Designing a nanobody against CueR

A helix-borne tyrosine, with lysine, arginine and aspartate nearby, marks the site considered here on CueR, an HTH-type transcriptional regulator from Cellvibrionales. The binder is a nanobody (VHH). All structures and effects on binding are computed, so they are plausible estimates rather than measurements.

Target sequence: MNISQAARASGLSAKTIRYYEDIGLVVPAQRADNGYRQYGEADLDELQFLSRARQMGFDLDECRQLLSLLRDHSRHSAQARELVLEKSRQVRERIRQLKVMQRQLDDMARRCRGDDGPDCAILDDLSGGEHRHV

Starting nanobody: QVQLQESGGGLVQAGGSLRLSCAASGSGFRLLVVDWDRQAPGKQRELVATITPSGSTDYADSVKGRFTISRDNAKNTVYLQMNSLKPEDTAVYYCNALVLDPSLMLSDYWGQGTQVTVSS

Predicted complex (target, then binder):
Amino acid sequence: MNISQAARASGLSAKTIRYYEDIGLVVPAQRADNGYRQYGEADLDELQFLSRARQMGFDLDECRQLLSLLRDHSRHSAQARELVLEKSRQVRERIRQLKVMQRQLDDMARRCRGDDGPDCAILDDLSGGEHRHV
Amino acid sequence: QVQLQESGGGLVQAGGSLRLSCAASGSGFRLLVVDWDRQAPGKQRELVATITPSGSTDYADSVKGRFTISRDNAKNTVYLQMNSLKPEDTAVYYCNALVLDPSLMLSDYWGQGTQVTVSS
């Protein structure tokens, strides 16, 4: 398949695939006789793996480590588990932060009358007026 | 965060040349892979040229030998030198880029486009 097909099948942009090849994260695709990149099933499996890992919030160095473990047919469950547990901890902290933000939005909504009046606490809060409100 | 601004478009006679520029601005980013796309009226957007950080390039068959993509990393700018222009090269040319932000996230950015018109 060509790079456009690989991008669609992996959920990565063509630019991202070119970048991953450029930095050696994946092996550069073989070129057909006309000079275009060709991607096989193994190439697509790695691109799909990377797409999922990036969606989970793994950075490029973490993705390189995970992909190294995938390519090695030896058992690496402990190393992979440690990377996943660290990422899970990071996600848990982000969820906590998002819950704080949600409470703040709910508070702003409760303080706004929602009528046609000229006063709106939501607009004041977003304008940086919370000191002027009190 | 990152803004892409195209320039260098305009009206030119067939056989003429133009150089398009795509300047990236912002703080703490790295400009990675950059594409030039174009879209003629009533046509789908098509890739024209692409360049990677290492300088690897690819071109659409319709422009090979006439167009050259290059980059100046110190200025965060990518160029498209367009020679031997034809009326069928008339289009809005878009710069679009993969960018690494300070948080190590990869993001795609698009410019607003610059009009290139080639008269016969």
């Amino acid at each position: 398949m060509n790079i456009s097909q690989a991008a669609r099948a992996s959920g990565l942009s063509a630019k991202t695939i070119r970048y991953y090849e450029d930095i050696g994260l994946v092996v550069p695709a073989q070129r057909a006789d006309n000079g275009y990149r060709q991607y096989g099933e193994a190439d697509l499996d790695e691109l799909q793996f990377l797409s999922r890992a990036r969606q989970m919030g793994f950075d490029l160095d973490e993705c390189r480590q995970l992909l190294s473990l995938l390519r090695d047919h030896s058992r690496h469950s402990a190393q992979a588990r440690e990377l996943v547990l660290e990422k899970s901890r990071q996600v848990r902290e982000r969820i906590r932060q998002l819950k704080v933000m949600q409470r703040q939005l709910d508070d702003m909504a409760r303080r706004c009358r929602g009528d046609d009046g000229p006063d709106c606490a939501i607009l004041d809060d977003l304008s940086g007026g919370e000191h002027r409100h009190v | 965060q990152v803004q892409l601004q195209e320039s260098g478009g305009g009206l030119v006679q067939a056989g003429g040349s133009l150089r398009l520029s795509c300047a990236a601005s912002g703080s703490g980013f790295r400009l990675l892979v950059v594409d030039w796309d174009r879209q003629a009226p009533g046509k789908q957007r098509e890739l024209v040229a692409t360049i990677t950080p290492s300088g690897s390039t690819d071109y659409a068959d319709s422009v090979k030998g006439r167009f050259t993509i290059s980059r100046d990393n110190a200025k965060n700018t990518v160029y498209l030198q367009m020679n031997s222009l034809k009326p069928e090269d008339t289009a809005v040319y878009y710069c679009n880029a993969l960018v690494l932000d300070p948080s190590l996230m990869l993001s795609d950015y698009w410019g607003q486009g610059t009009q290139v018109t080639v008269s016969s």

Residues are numbered sequentially along each chain, not by an antibody scheme. At the start, the target's tyrosine, Tyr19, lies against binder Leu32 and Val33 in CDR1, Pro53 in CDR2 and Leu98 in CDR3. Target Lys15 pairs with binder Asp35 and Asp108, while target Asp22 accepts hydrogen bonds from binder Thr52 and Ser54. Every mutation is in the binder. Each design is made from, and compared with, the best design so far, called the baseline.

Q: How is P53I predicted to change binding to the target?

A: It severely erodes predicted binding. Binder Pro53 rests against target Tyr19, and with isoleucine there the nanobody cannot be placed reliably. Isoleucine is also nonpolar, but it lacks the ring that restrains proline's backbone, which may matter for the shape of CDR2.

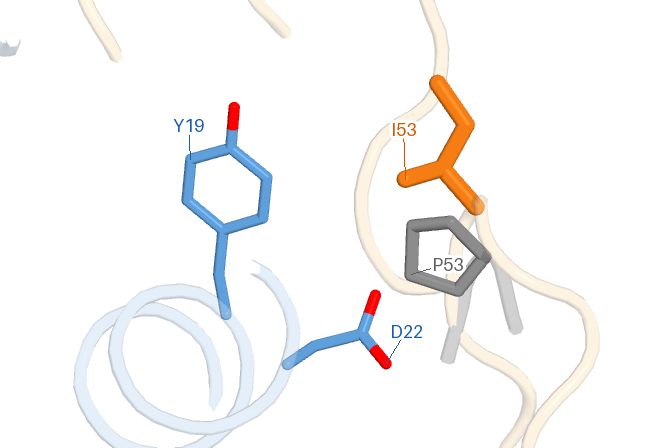
P53I is shown with target Tyr19 and Asp22, with the old side chain in gray, the new one in orange and the target's residues in blue. Dashes in these pictures mark polar contacts in a single prediction; the description keeps to bonds found in a majority of the models.

Q: What is the impact of A97W on computed binding strength?

A: Computed binding strength decreases sharply. Binder Ala97, at the base of CDR3, only grazes target Lys15, and the tryptophan design yields no dependable model of the complex. So large a side chain may not fit without disturbing its neighbours.

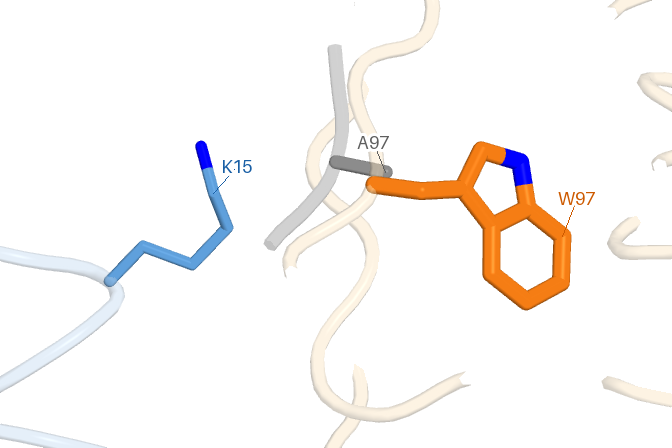
A97W is shown with target Lys15.

Q: Is the P53L design predicted to be an improvement on the baseline?

A: No, it is a large predicted step backward. Replacing the binder proline that meets target Tyr19 leaves the binding arrangement uncertain. Leucine branches farther from the backbone than isoleucine does, so the position of the branch is probably not the difficulty.

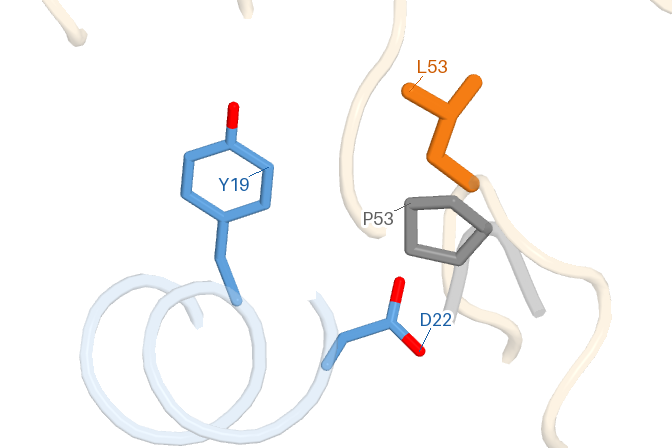
P53L is shown with target Tyr19 and Asp22.

Q: Is D58Q expected to render the nanobody less effective at binding the target?

A: Yes, it is expected to be less effective. Binder Asp58 in CDR2 forms salt bridges with target Arg31 and Arg37, whereas neutral glutamine offers only a hydrogen bond to Arg37. Binder Asp35 gains a salt bridge to target Arg18, but this apparently does not make up for the missing charge.

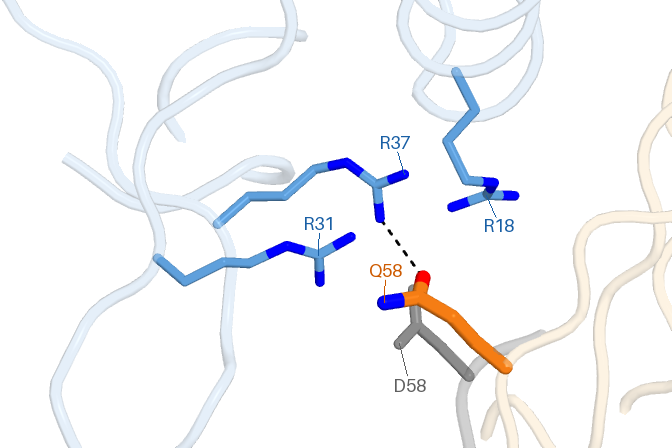
D58Q is shown with target Arg18, Arg31 and Arg37.

Q: How does P53V look for binding?

A: Poor, as modelled binding deteriorates greatly. With valine in place of the binder proline beside target Tyr19, no trustworthy placement emerges. Valine is close to proline in size, which suggests that the ring's shape or rigidity matters more than its volume.

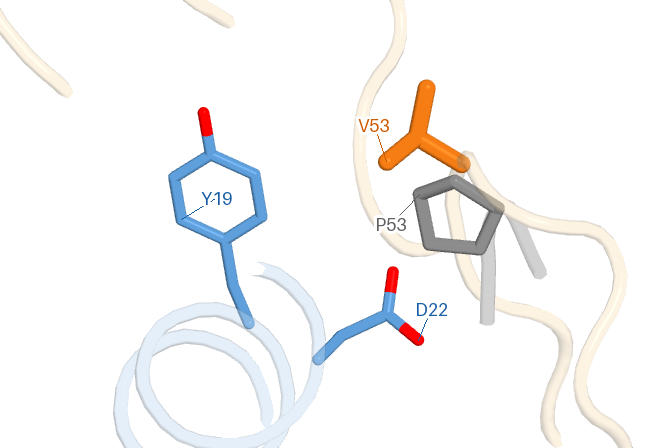
P53V is shown with target Tyr19 and Asp22.

Q: If we introduce L104E/D108E, should we expect the binder to improve?

A: Yes, improvement is expected, and this design becomes the baseline. Both mutations lie in CDR3. Binder Glu104 keeps the backbone hydrogen bond that leucine makes to target Arg54. Binder Glu108 preserves the salt bridge to target Lys15 and adds a hydrogen bond to target Ser13, plausibly through its longer reach. Because the mutations arrive together, neither can take the credit alone.

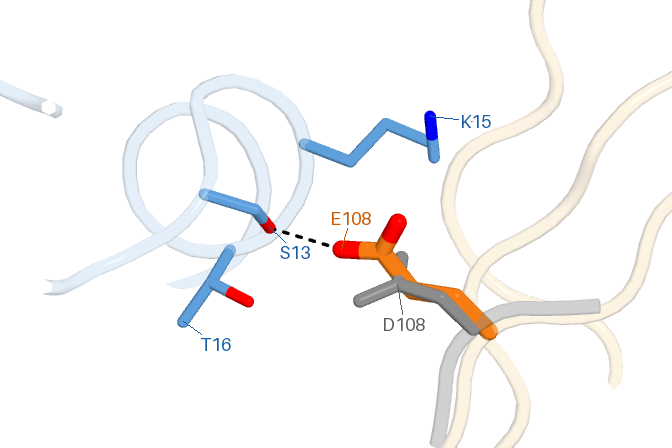
D108E is shown with target Ser13, Lys15 and Thr16.

Q: Briefly, how does R30F/T52L change predicted binding?

A: It erodes predicted binding badly. In the baseline, binder Arg30 in CDR1 brushes target Tyr19, while binder Thr52 in CDR2 sits against target Asp22 and hydrogen bonds to it. The new design has no convincing docked position. A bulky nonpolar leucine may suit that aspartate poorly, but either mutation could be responsible.

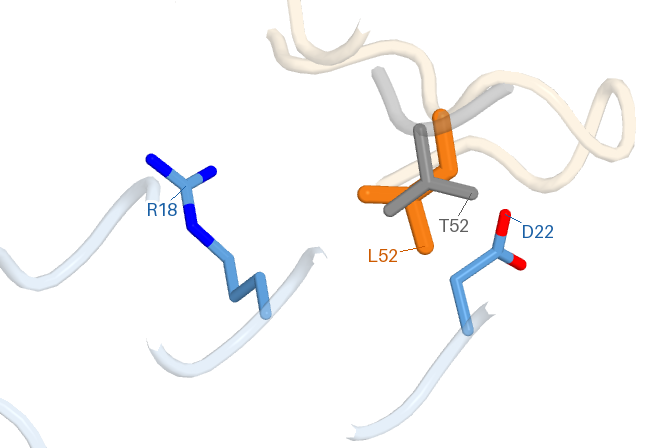
T52L is shown with target Arg18 and Asp22.

Q: What impact does L106F have on modelled binding strength?

A: Modelled binding strength increases, and the mutation is carried forward. Binder Leu106 in CDR3 contacts target Tyr19, whereas phenylalanine spreads across target Thr16, Tyr19, Tyr20 and Leu60. Its broad, flat ring probably covers this aromatic and largely nonpolar patch more completely.

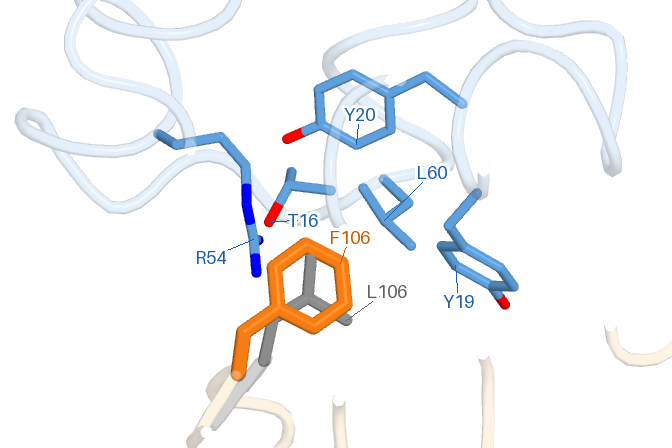
L106F is shown with target Thr16, Tyr19, Tyr20, Arg54 and Leu60.

Q: Is P53I/S54P predicted to improve on the baseline?

A: No, it is predicted to be a major step backward. Binder Pro53 meets target Tyr19, and binder Ser54 hydrogen bonds to target Asp22 through both backbone and side chain. After the mutations, the complex cannot be modelled with confidence. Proline at position 54 has neither a hydroxyl nor a backbone NH to donate, and it does not rescue the loss of proline next door.

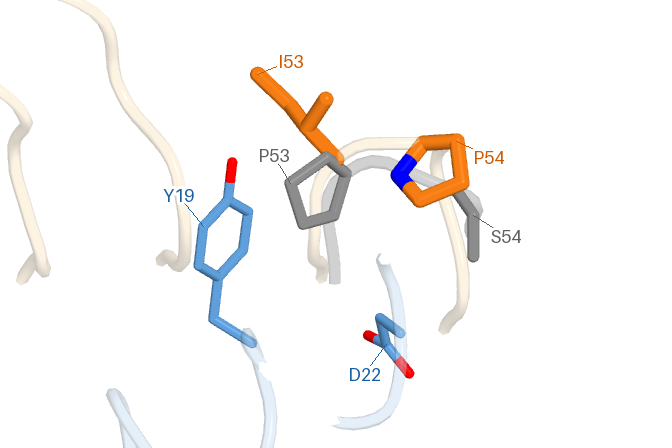
P53I/S54P is shown with target Tyr19 and Asp22.

Q: Does D35N/D58E render the nanobody less effective at binding?

A: Yes, it is predicted to be far less effective. In the current baseline, binder Asp35 in CDR1 forms a salt bridge with target Lys15, and binder Asp58 pairs with target Arg18, Arg31 and Arg37. The new design finds no reliable orientation. Asparagine removes a charge and glutamate moves one outward, and either change might upset this network.

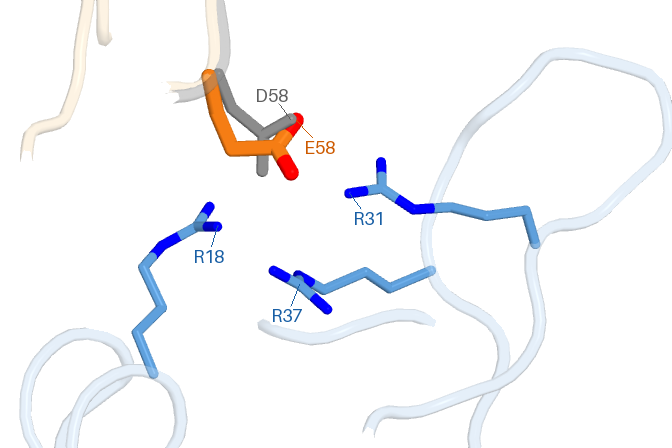
D58E, laid onto the earlier design's pose, is shown with target Arg18, Arg31 and Arg37.

Q: How does S56T look for binding?

A: Unremarkable, with predicted binding about the same, so the baseline stands. Binder Ser56 in CDR2 skims target Asp22, and threonine makes similarly faint contact with Asp22 and target Arg37. The position seems too peripheral for an added methyl group to matter.

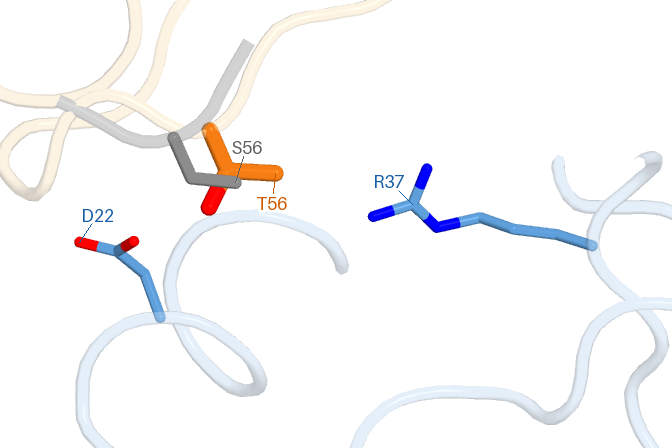
S56T is shown with target Asp22 and Arg37.

Q: If we introduce L98T, should we expect the binder to improve?

A: No, expect a steep decline. Binder Leu98 in CDR3 lies against target Lys15 and Tyr19, but the shorter, more polar threonine reaches only Lys15. Binder Val33 also loses its packing with target Arg18, and binder Asp61 and Glu108 lose their hydrogen bonds to target Tyr36 and Ser13, respectively. Leucine may therefore help seat the wider interface.

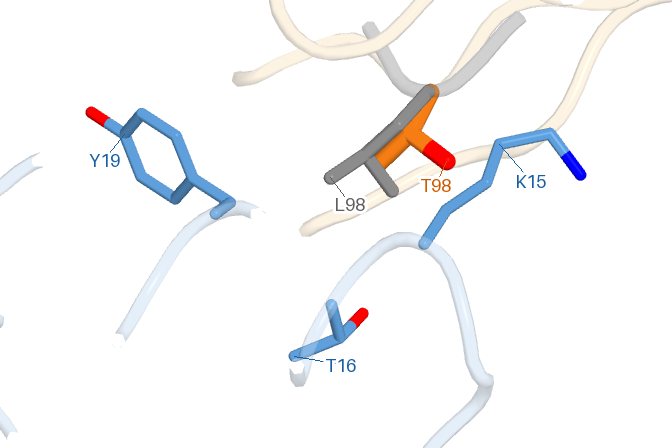
L98T is shown with target Lys15, Thr16 and Tyr19.

Q: In short, how is L100I expected to change binding?

A: It is expected to boost binding, and it joins the baseline. Binder Leu100 in CDR3 has no consistent contact with the target, and isoleucine only just reaches target Leu60. However, binder Glu104 gains a salt bridge to target Arg54 and a hydrogen bond to the backbone of Leu60, while coming near the like-charged target Asp59. The benefit may be indirect, through a shift in the loop.

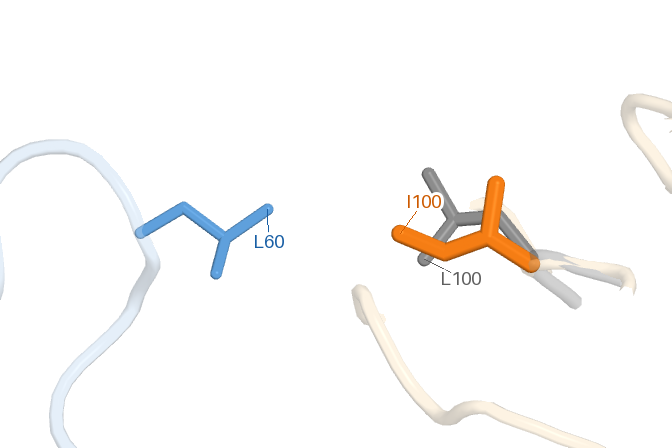
L100I is shown with target Leu60.

Q: What is the impact of E104G on predicted binding strength?

A: Predicted strength is essentially unaffected, and the baseline keeps Glu104. Glycine retains the backbone hydrogen bond to target Arg54 but gives up the salt bridge to it, the packing against target Asp59 and Leu60, and the hydrogen bond to Leu60. It also removes a negative charge from beside Asp59, which may offset those losses.

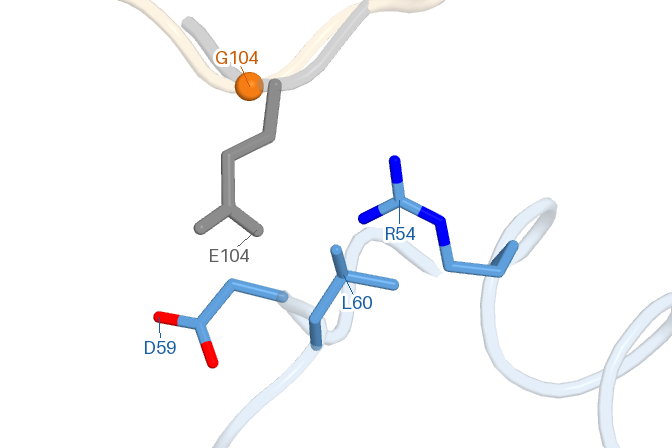
E104G is shown with target Arg54, Asp59 and Leu60.

Q: Is T50S/T52V predicted to be an improvement on the baseline?

A: No, it is predicted to be roughly equal and is not kept. In CDR2, binder Ser50 trades threonine's packing against target Arg18 for a hydrogen bond. Binder Val52 stays against target Asp22 but loses the hydrogen bond to it. Meanwhile, Arg18 switches its salt bridge from binder Asp58 to Asp35. Valine's resemblance in shape to threonine may be enough, or the mutations may offset each other.

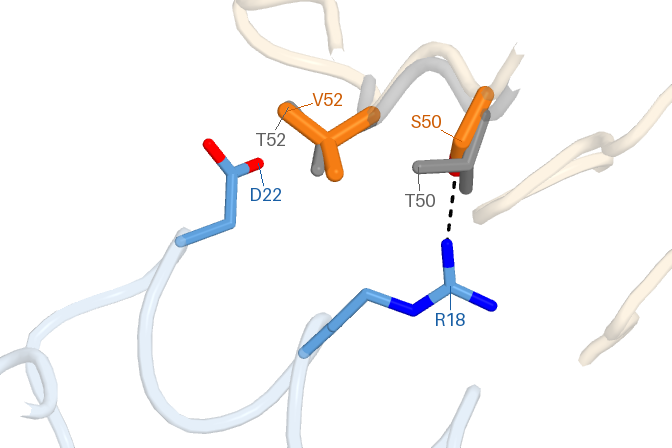
T50S/T52V is shown with target Arg18 and Asp22.

Q: Does F106I make the nanobody less effective at binding the target?

A: Yes, it is computed to be much less effective. In this baseline, binder Phe106 covers target Thr16, Tyr19 and Tyr20, while isoleucine keeps only Tyr19. Binder Glu108 gains packing with target Lys15 but loses its hydrogen bond to target Ser13, and binder Asn96 no longer packs against Lys15. Like leucine, isoleucine seems unable to span the patch as the ring does.

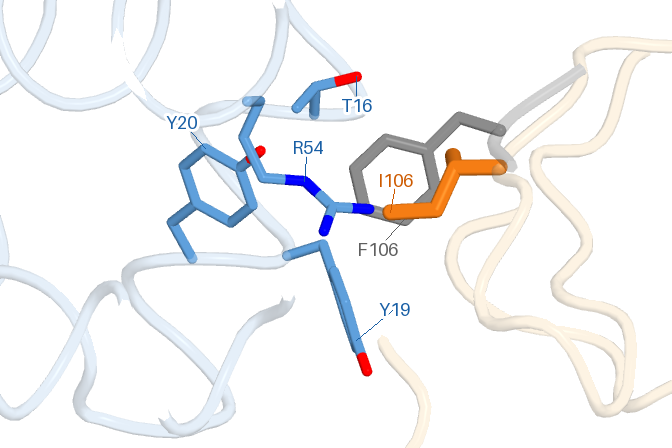
F106I is shown with target Thr16, Tyr19, Tyr20 and Arg54.

The best design overall carries L100I/L104E/L106F/D108E. It is predicted to bind far better than the starting nanobody, and its interface is modelled with moderate confidence.

Final nanobody: QVQLQESGGGLVQAGGSLRLSCAASGSGFRLLVVDWDRQAPGKQRELVATITPSGSTDYADSVKGRFTISRDNAKNTVYLQMNSLKPEDTAVYYCNALVIDPSEMFSEYWGQGTQVTVSS

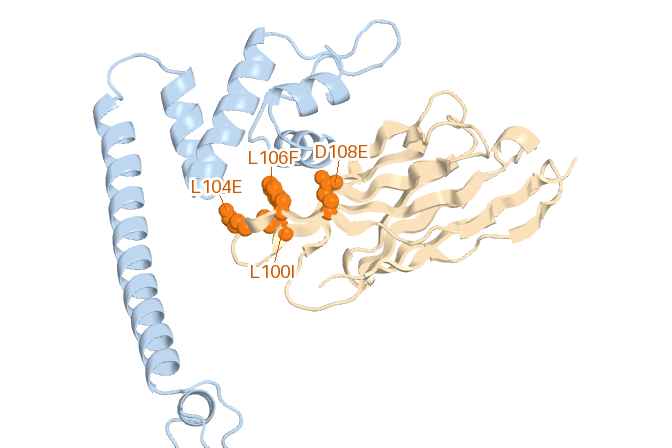
The whole final complex is shown with the target in pale blue, the binder in pale orange and the side chains that differ from the start as orange spheres.

Against this target, the predictions favor a binder that surrounds Tyr19 with nonpolar side chains and meets the nearby basic residues with acidic ones. For packing, they prefer phenylalanine at binder position 106, leucine at 98 and proline at 53. For charge, they favor binder Asp58 facing the target's arginines, with Asp35 and Glu108 around target Lys15, although positions 35 and 108 are tested only in paired mutations. Binder Ile100 appears to help indirectly. Position 104 keeps its backbone hydrogen bond to target Arg54 with every side chain tried, and modest changes at 56, or at 50 and 52 together, are tolerated.

The predictions argue against replacing binder Pro53 with a branched side chain, neutralizing Asp58, putting tryptophan at 97, shortening Leu98 to threonine or giving up the aromatic ring at 106. They also disfavor R30F/T52L and D35N/D58E as pairs, without showing which member of each is responsible.